# Minibinder substitutions against a bacterial polymerase nucleotidyl transferase domain-containing protein

Target sequence: MRRSKLQESILSMVEMKRIEALGRQIADRFRPERIILFGSYANGQPTEDSDVDLLVILPFEGYPFRVASAILSATNPDFAVDVLARTPEQIEQRLALGNDFIQEILEQGKVLHEATNAGMGK

Starting binder sequence: HHFDLLEEFKELMIFFLEIVESGEPSEKTISSLFNAIATYVFNRAEEMDDDDDSGEKEEVYRRLDNFEVLKMFFKHSGDSEKALRKFERFLQ

The predicted pose of the binder on its target:
């Protein structure tokens, strides 16, 4: 009974359920507006050397690098994760400049978490 | 003359570029090299005097933010020449 090479390749990667569990940990601890999975794990071509790439959009003061470090320290994942932390205002500023990278994440990424939109009425 | 950390950061970024260009490094390698450089520079900036009115500390932090964006271009861009052009603008 041998699995296909495709099945074995899928089983050697970080499982989506573990990525989703990490998303819930971040959501519970930091209450972001949104968490978006991007990069190889969102676009279907990860390797053993690929990071799990997360854009975490949340209000904060201070430096994004320190916020990303705090998120990783608090959740302590046992697989490779790269966190990009940005405020909603920083996202809007980058989109207004026509930054292809941020726009691409928002268009092609997989939303793992999204807070309720308080300003949408009802 | 008083910008030793800024000059050191520039040298570390050139080293980062040399590593990234010299082969086809994995995403983990790019992320690890970025984290090592960024953590070192950030910790050095944290040691700088808060009373410094030259703006050096703030400029270091601003450059760290730009370096984070540059790292993402190298990790996810299939076009290394496009990433190099953005890197050159950052160095100016």
């Amino acid at each position: 009974m041998r699995r296909s090479k495709l099945q074995e390749s899928i089983l050697s990667m970080v499982e989506m359920k573990r990525i989703e569990a990490l998303g819930r940990q971040i959501a519970d601890r930091f209450r972001p507006e949104r968490i978006i999975l991007f990069g190889s794990y969102a676009n279907g071509q990860p390797t053993e050397d690929s990071d799990v790439d997360l854009l975490v959009i949340l209000p904060f003061e201070g430096y994004p690098f320190r916020v990303a470090s705090a998120i990783l320290s608090a959740t302590n994942p046992d697989f490779a994760v790269d966190v990009l932390a940005r405020t909603p205002e920083q996202i809007e500023q980058r989109l207004a400049l026509g930054n292809d990278f941020i726009q691409e994440i928002l268009e092609q990424g997989k939303v793992l978490h999204e807070a309720t939109n308080a300003g949408m009425g009802k | 003359h008083h910008f030793d950390l800024l000059e050191e950061f520039k040298e570390l970024m050139i080293f980062f570029l040399e590593i990234v260009e010299s082969g086809e490094p994995s995403e983990k390698t790019i992320s690890s090299l970025f984290n090592a450089i960024a953590t070192y520079v950030f910790n050095r900036a944290e040691e700088m005097d808060d009373d410094d009115d030259s703006g050096e500390k703030e400029e270091v932090y601003r450059r760290l933010d730009n370096f984070e964006v540059l790292k993402m271009f190298f990790k996810h861009s299939g076009d290394s020449e496009k990433a190099l052009r953005k890197f050159e603008r950052f160095l100016q």

All structures and effects on binding described here were computed rather than measured.

## Design 1: Tyr61Trp

The starting binder served as the reference, meaning the best design so far. Its Tyr61, on helix 3, rested against the target's Tyr63. For the Tyr61Trp variant, the predicted affinity held steady, and the reference was unchanged. Tryptophan met the same target residue, suggesting that either aromatic ring could serve here.

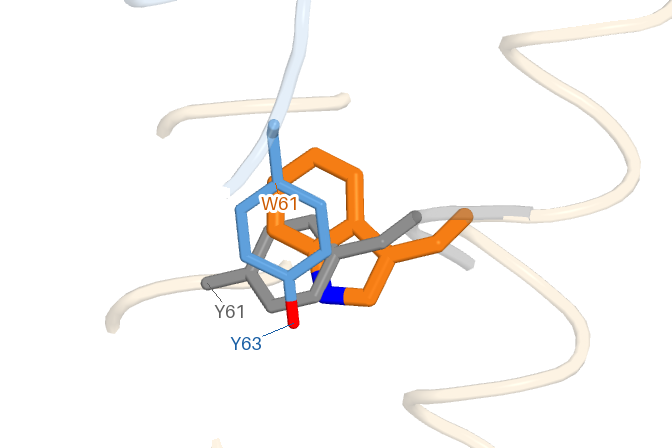
Tyr61Trp beside the target's Tyr63, with the old side chain in gray, the new one in orange and target residues in blue. Only one of the repeated predictions is pictured each time, with dashes for its possible hydrogen bonds; only those that persist from model to model count as bonds in the text.

## Design 2: Asn35His

Asn35, on binder helix 2, only grazed the target's Phe65. In the model, Asn35His appeared to leave the binder no better or worse at binding, and it was not kept. Histidine made fuller contact with Phe65, but this apparently added little.

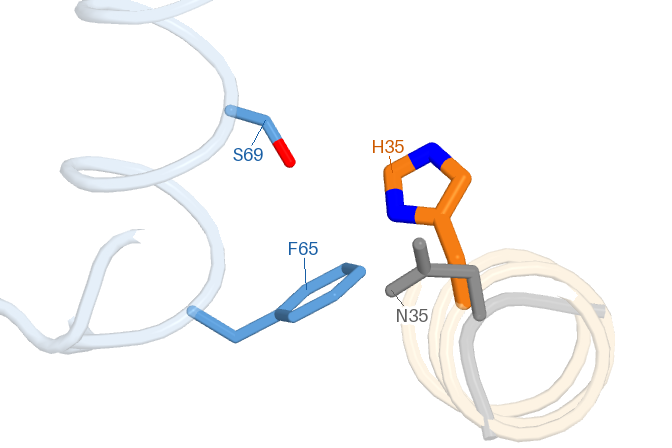
Asn35His with the target's Phe65 and Ser69.

## Design 3: Phe42His

Phe42, further along helix 2, lay against the target's Tyr63, Phe65 and Arg66. Much tighter binding was computed for Phe42His, which became the reference.

Histidine retained only the Phe65 contact. Elsewhere, the binder's Glu58 reached the target's Tyr63, and its Glu27 moved away from the like charge of the target's Asp53, although the binder's Lys28 and Ser31 lost hydrogen bonds. The smaller side chain may have let the helices settle more comfortably, but the contacts did not clearly account for so large a gain.

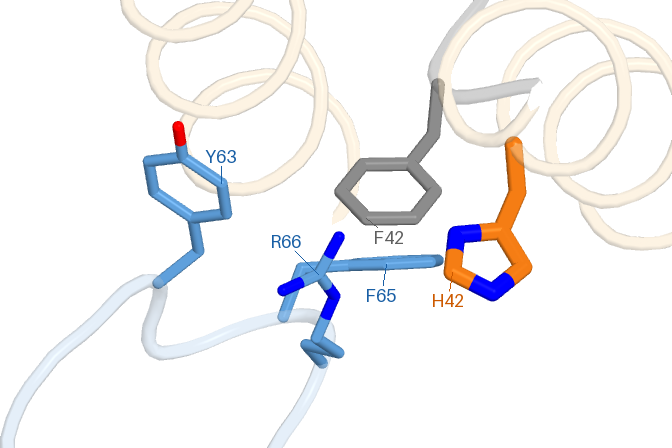
Phe42His with the target's Tyr63, Phe65 and Arg66.

## Design 4: Glu27Gln/His42Leu

Glu27, at the start of binder helix 2, touched the target's loop residues Asp49 and Ser50, while His42 touched the target's Phe65. Predicted binding with Glu27Gln/His42Leu worsened, and the pair was dropped.

Gln27 formed backbone hydrogen bonds with the target's Asp49 and Asp51, and Leu42 traded Phe65 for Tyr63 and Arg66. Removing a negative charge beside an acidic loop would ordinarily seem helpful, so the decline had no obvious cause, and this design could not assign it to either substitution.

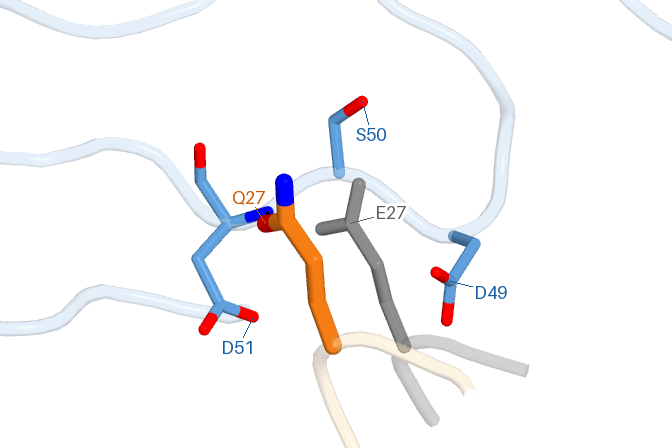
Glu27Gln with the target's Asp49, Ser50 and Asp51.

## Design 5: Lys71His

Lys71, on binder helix 3, formed a salt bridge with Asp82 on a target strand. For the Lys71His variant, the modelled affinity declined, so lysine stayed. Histidine still hydrogen-bonded to Asp82, but a shorter, mostly neutral side chain was probably a poor replacement for a positive charge on this acidic surface.

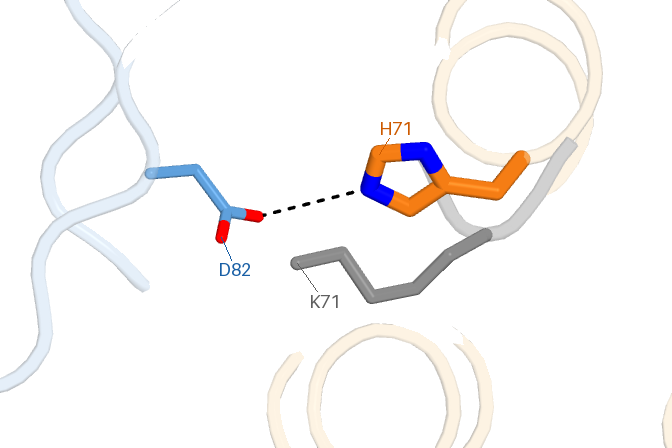
Lys71His with the target's Asp82.

## Design 6: Glu68His

Glu68, a turn earlier on helix 3, touched the target's Leu84 and sat close to the like charge of its Asp82. In the model, Glu68His appeared to make the binder better at binding, and it was carried forward.

Histidine kept the Leu84 contact, reached the target's Phe65 and hydrogen-bonded to Asp82. The likely benefit was that a repulsion gave way to a hydrogen bond, while the ring also suited the nonpolar neighbors.

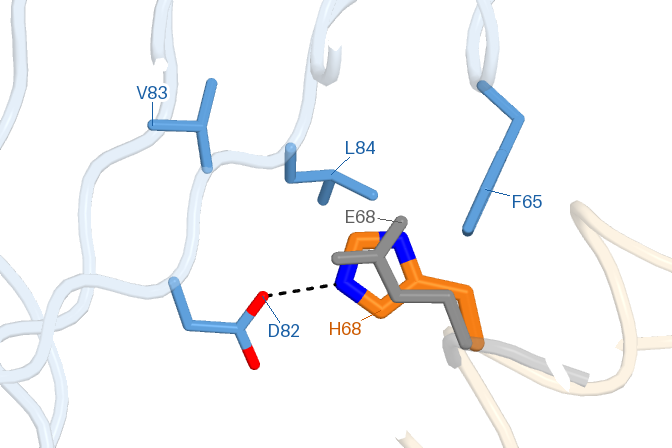
Glu68His with the target's Phe65, Asp82, Val83 and Leu84.

## Design 7: Lys28Arg

Lys28, near the start of binder helix 2, lay alongside the target's Asp49. Essentially unaltered binding was computed for Lys28Arg, which was not adopted. Arginine added a salt bridge to Asp49 and a hydrogen bond to the backbone of the target's Glu48. Such bonds to a loop may have gained little over the interactions with water that they replaced.

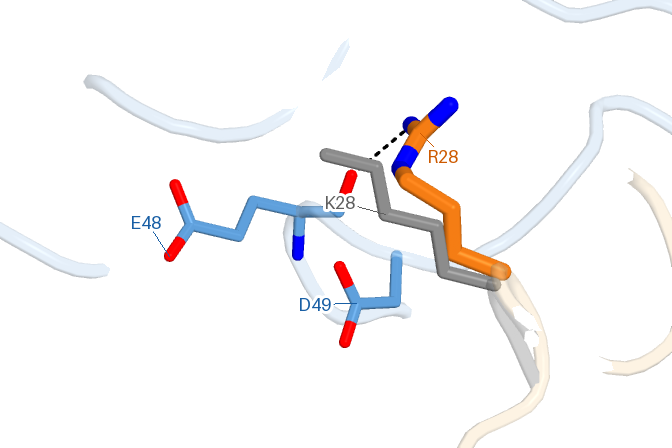
Lys28Arg with the target's Glu48 and Asp49.

## Design 8: Phe34Thr/Lys57Trp

Phe34, on binder helix 2, pressed against the target's Phe65. Lys57, on helix 3, touched the target's Tyr63 and lay near the like charge of its Arg66. Predicted binding with Phe34Thr/Lys57Trp worsened sharply, and both were discarded.

The model could not place this binder reliably, so no new contacts could be assigned. Losing an aromatic partner for Phe65 and introducing a bulky tryptophan were both plausible causes, but neither was tested alone.

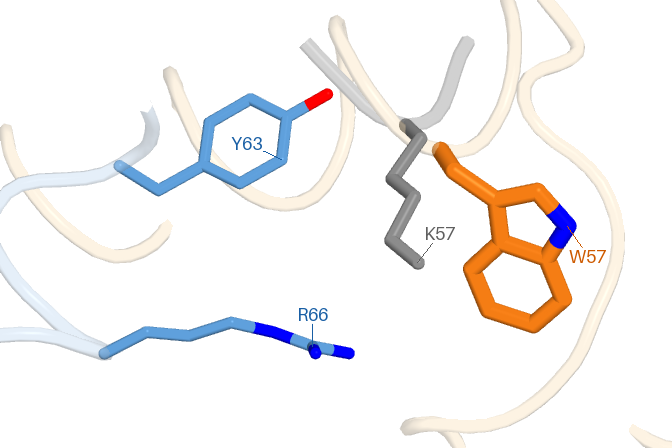
Lys57Trp with the target's Tyr63 and Arg66.

## Design 9: Ala38Val

Ala38, on binder helix 2, also touched the target's Phe65. For the Ala38Val variant, the predicted affinity fell steeply, and alanine was retained. Valine still met Phe65, while the binder's Tyr61 picked up contacts with the target's Phe65 and Arg66. This rearrangement suggested that a branched side chain crowded a space suited to a methyl group.

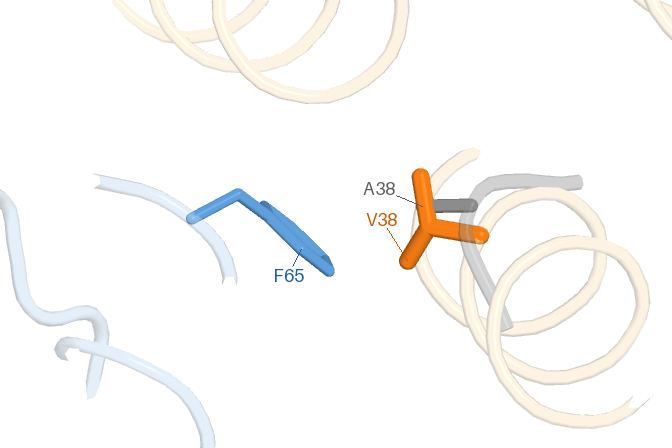
Ala38Val with the target's Phe65.

## Design 10: Phe90Leu

Phe90, on binder helix 4, touched the target's Arg94, Asn99 and Phe101 and made a backbone hydrogen bond with Arg94. In the model, Phe90Leu appeared to leave the binder worse at binding, and it was set aside.

Leucine had no consistent contact with the target. Salt bridges from the binder's Lys75 to the target's Asp82, and from the binder's Arg89 to the target's Asp100, also disappeared. The longer reach of the ring probably helped hold this end of the binder in place.

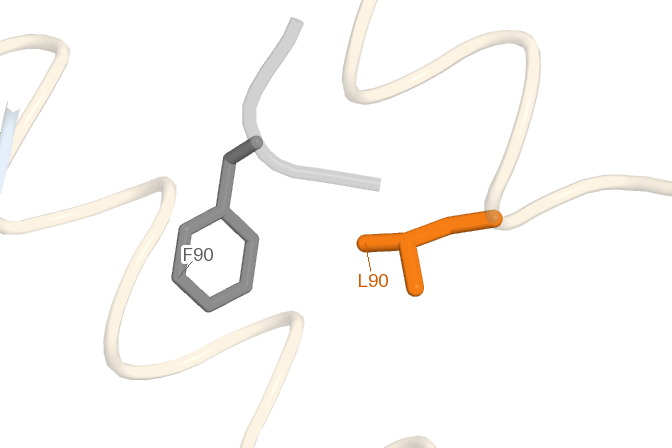
Phe90Leu, with the old binder laid onto the new pose and no target residue near enough to be drawn.

## Design 11: Thr39Tyr/His76Met

Thr39, on binder helix 2, had no lasting contact with the target, while His76, on helix 3, hydrogen-bonded to the target's Asp53. Tighter binding was computed for Thr39Tyr/His76Met, which became the reference.

Tyr39 joined the side chains around the target's Phe65, and Met76 gave up the hydrogen bond to lie against the target's Phe101. The binder's Arg89 lost its salt bridge to the target's Asp100. Better coverage of the two phenylalanines plausibly outweighed the polar losses, though the share of each substitution remained unknown.

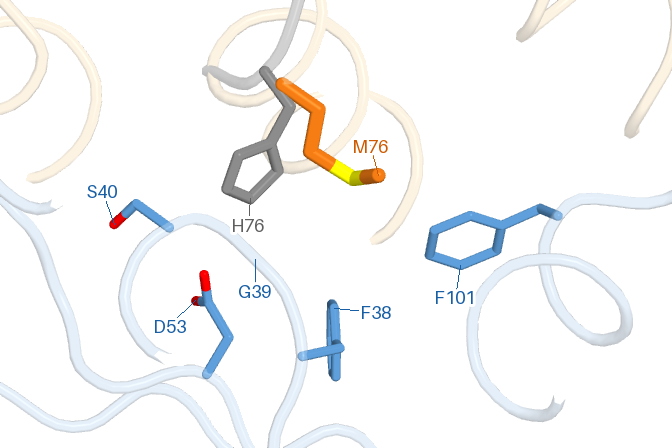
His76Met with the target's Phe38, Gly39, Ser40, Asp53 and Phe101.

## Design 12: Lys28Arg

In the updated reference, the binder's Lys28 still lay against the target's Asp49. Predicted binding with Lys28Arg held level, and lysine remained. Arginine again formed the salt bridge to Asp49 and the hydrogen bond to the target's Glu48 backbone, supporting the view that the two basic residues were interchangeable here.

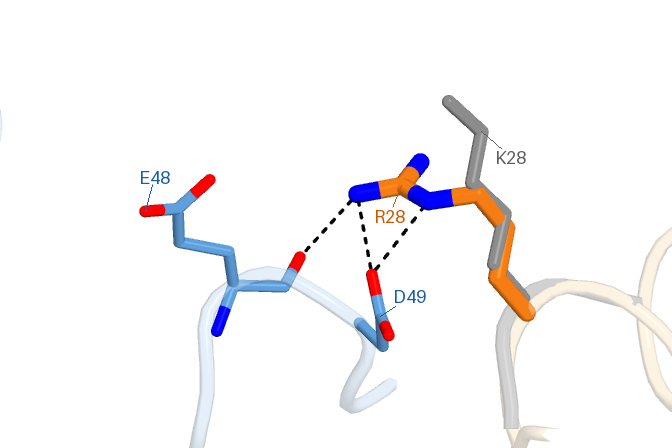
Lys28Arg beside the target's Glu48 and Asp49.

## Design 13: Tyr61Ile

The binder's Tyr61 still rested on the target's Tyr63. For the Tyr61Ile variant, the computed affinity declined greatly, and the reference stood.

Isoleucine touched the target's Tyr63 and Arg66, but the binder's Phe34, Ala38 and Tyr39 all lost contact with the target's Phe65. Since tryptophan had been tolerated, a broad aromatic side chain at position 61 probably helped keep helix 2 seated against Phe65.

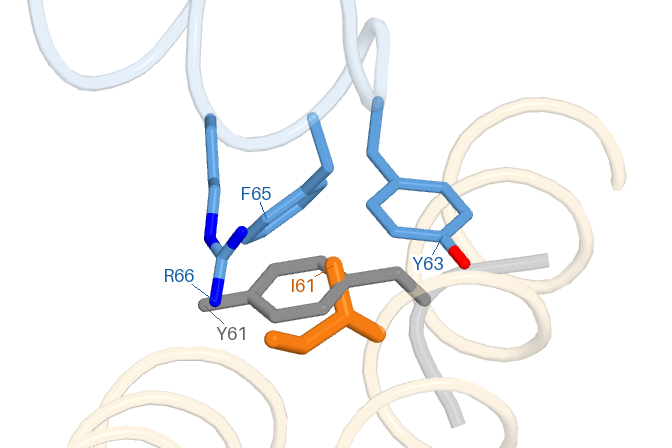
Tyr61Ile with the target's Tyr63, Phe65 and Arg66.

## Design 14: His42Leu/Val69Glu

The binder's His42 now touched the target's Phe65 and Arg66, and Val69, on helix 3, touched the target's Phe101. In the model, His42Leu/Val69Glu appeared to weaken binding, and the pair was not kept.

Leu42 contacted only Phe65, and the binder's Asp50 lost its salt bridge to Arg66. Glu69 formed salt bridges with the target's Arg86 and Arg94 while remaining against Phe101. Placing a charge beside that ring may have cost more than the bridges returned, although this design alone could not separate the substitutions.

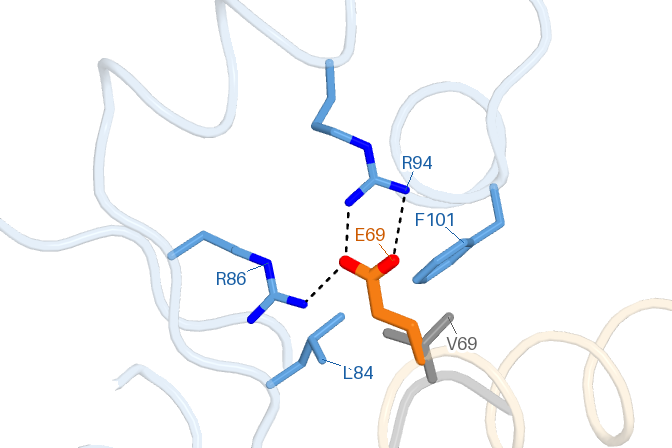
Val69Glu with the target's Leu84, Arg86, Arg94 and Phe101.

## Design 15: His42Leu

Here the binder's His42, lying against the target's Phe65 and Arg66, was replaced on its own. About the same binding was computed for His42Leu, and histidine stayed.

Leucine again touched only Phe65, and the salt bridge from the binder's Asp50 was again lost, which pointed to Val69Glu as the liability in design 14. It also suggested that the gain in design 3 came from removing phenylalanine's bulk more than from histidine's polarity.

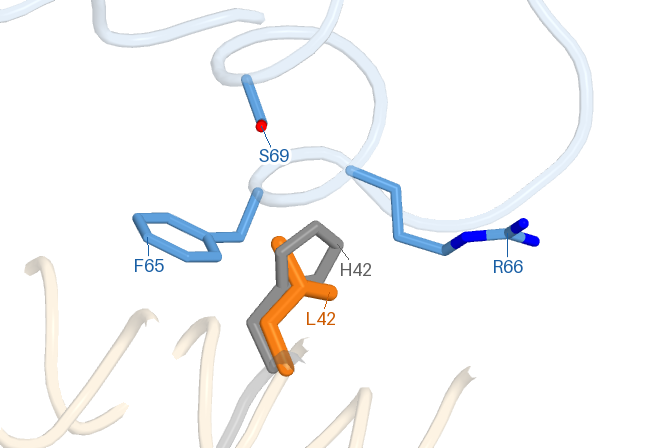
His42Leu with the target's Phe65, Arg66 and Ser69.

## Design 16: Asp50Glu

Asp50, in the binder loop between helices 2 and 3, formed a salt bridge with the target's Arg66. Predicted binding with Asp50Glu held steady, and it was not carried forward. Glutamate made the same bridge, presumably because the loop and the flexible arginine could accommodate the extra length.

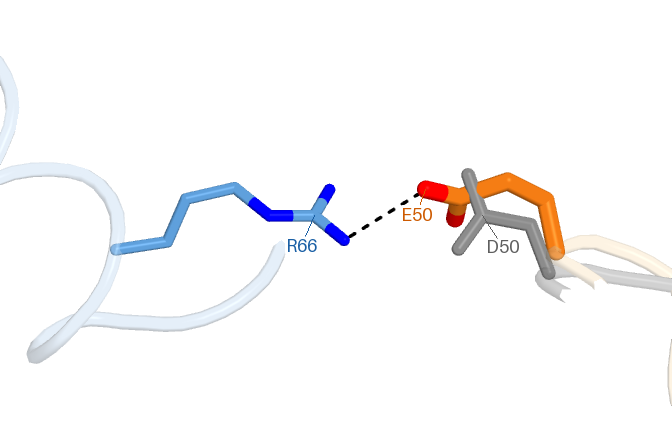
Asp50Glu with the target's Arg66.

## Design 17: Ser54Arg/Val69Glu

Ser54, in the same binder loop, made no stable contact with the target, while Val69 touched the target's Phe101. For the Ser54Arg/Val69Glu variant, the predicted affinity declined, leaving the reference in place.

Arg54 did not engage the target either. Glu69 again bridged to the target's Arg86 and Arg94, but the binder's Phe73 lost contact with Phe101 and its Phe90 lost hold of Arg94. Together with design 14, this suggested that glutamate disturbed the nonpolar packing, though an effect of Arg54 could not be excluded.

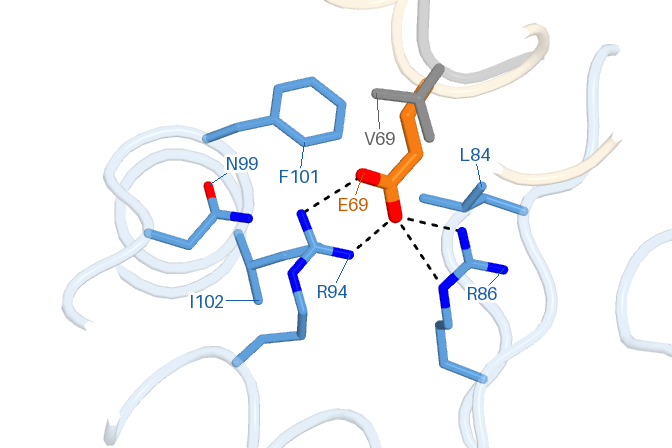
Val69Glu with the target's Leu84, Arg86, Arg94, Asn99, Phe101 and Ile102.

## Design 18: Leu17Ile

Leu17, on binder helix 1, had no persistent contact with the target. In the model, Leu17Ile appeared to leave binding no better or worse, and it was not adopted. Isoleucine also stayed clear of the target. The target's Phe101 exchanged contacts with the binder's Met72 and Met76 for one with its Phe90, apparently at no net cost.

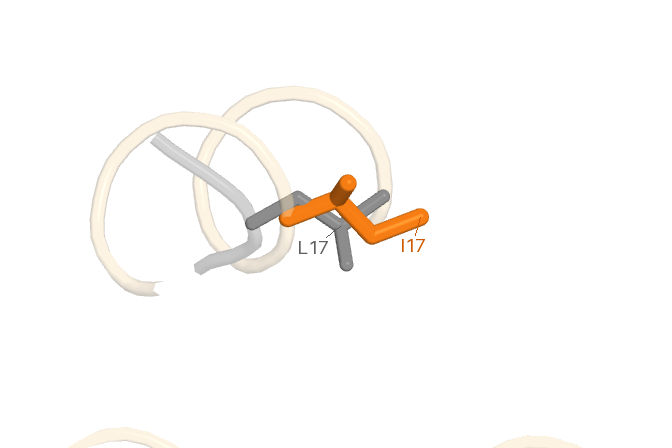
Leu17Ile, with no target residue near enough to be drawn.

## Thr39Tyr/Phe42His/Glu68His/His76Met

The best design overall was design 11, which carried these substitutions. It was predicted to bind far better than the starting binder, with a confidently modelled interface.

Final binder sequence: HHFDLLEEFKELMIFFLEIVESGEPSEKTISSLFNAIAYYVHNRAEEMDDDDDSGEKEEVYRRLDNFHVLKMFFKMSGDSEKALRKFERFLQ

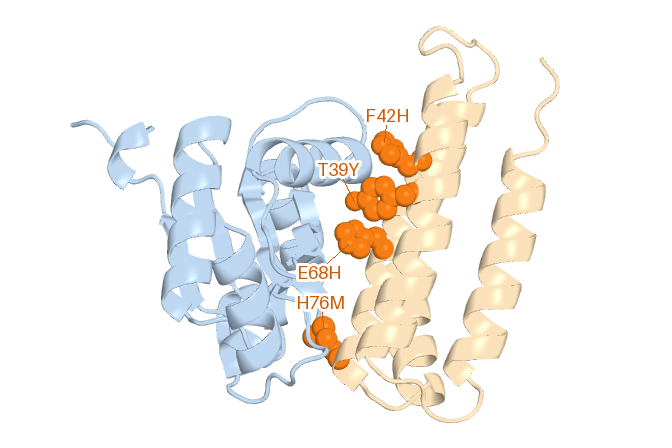
The whole final complex, with the target in pale blue, the binder in pale orange and side chains that differ from the start as orange spheres.

## What the predictions favored against this target

The predictions favored close nonpolar packing around the target's Phe65 and Phe101. Phe65 was covered by the binder's Phe34, Ala38, Tyr39, His42 and Leu64. Position 38 did best small, and position 42 appeared to suit histidine or leucine over phenylalanine. Binder position 61 needed an aromatic ring against the target's neighboring Tyr63. Phe101 was covered by the binder's Val69, Met72, Phe73 and Met76, while Phe90 anchored helix 4 at the target's Arg94.

The target's acidic Asp51, Asp53 and Asp82 were met by the binder's Lys71 and Lys75, with a positive charge preferred at 71 and a hydrogen-bonding histidine preferred to glutamate at 68. Either basic residue served at binder position 28, facing the target's Asp49, and either acidic residue served at 50, facing its Arg66.

The changes to avoid were branched bulk at binder position 38, aliphatic replacements for the rings at 61 and 90, a negative charge beside the target's Asp82, and probably glutamate at binder position 69. Extra salt bridges did not by themselves improve predicted binding.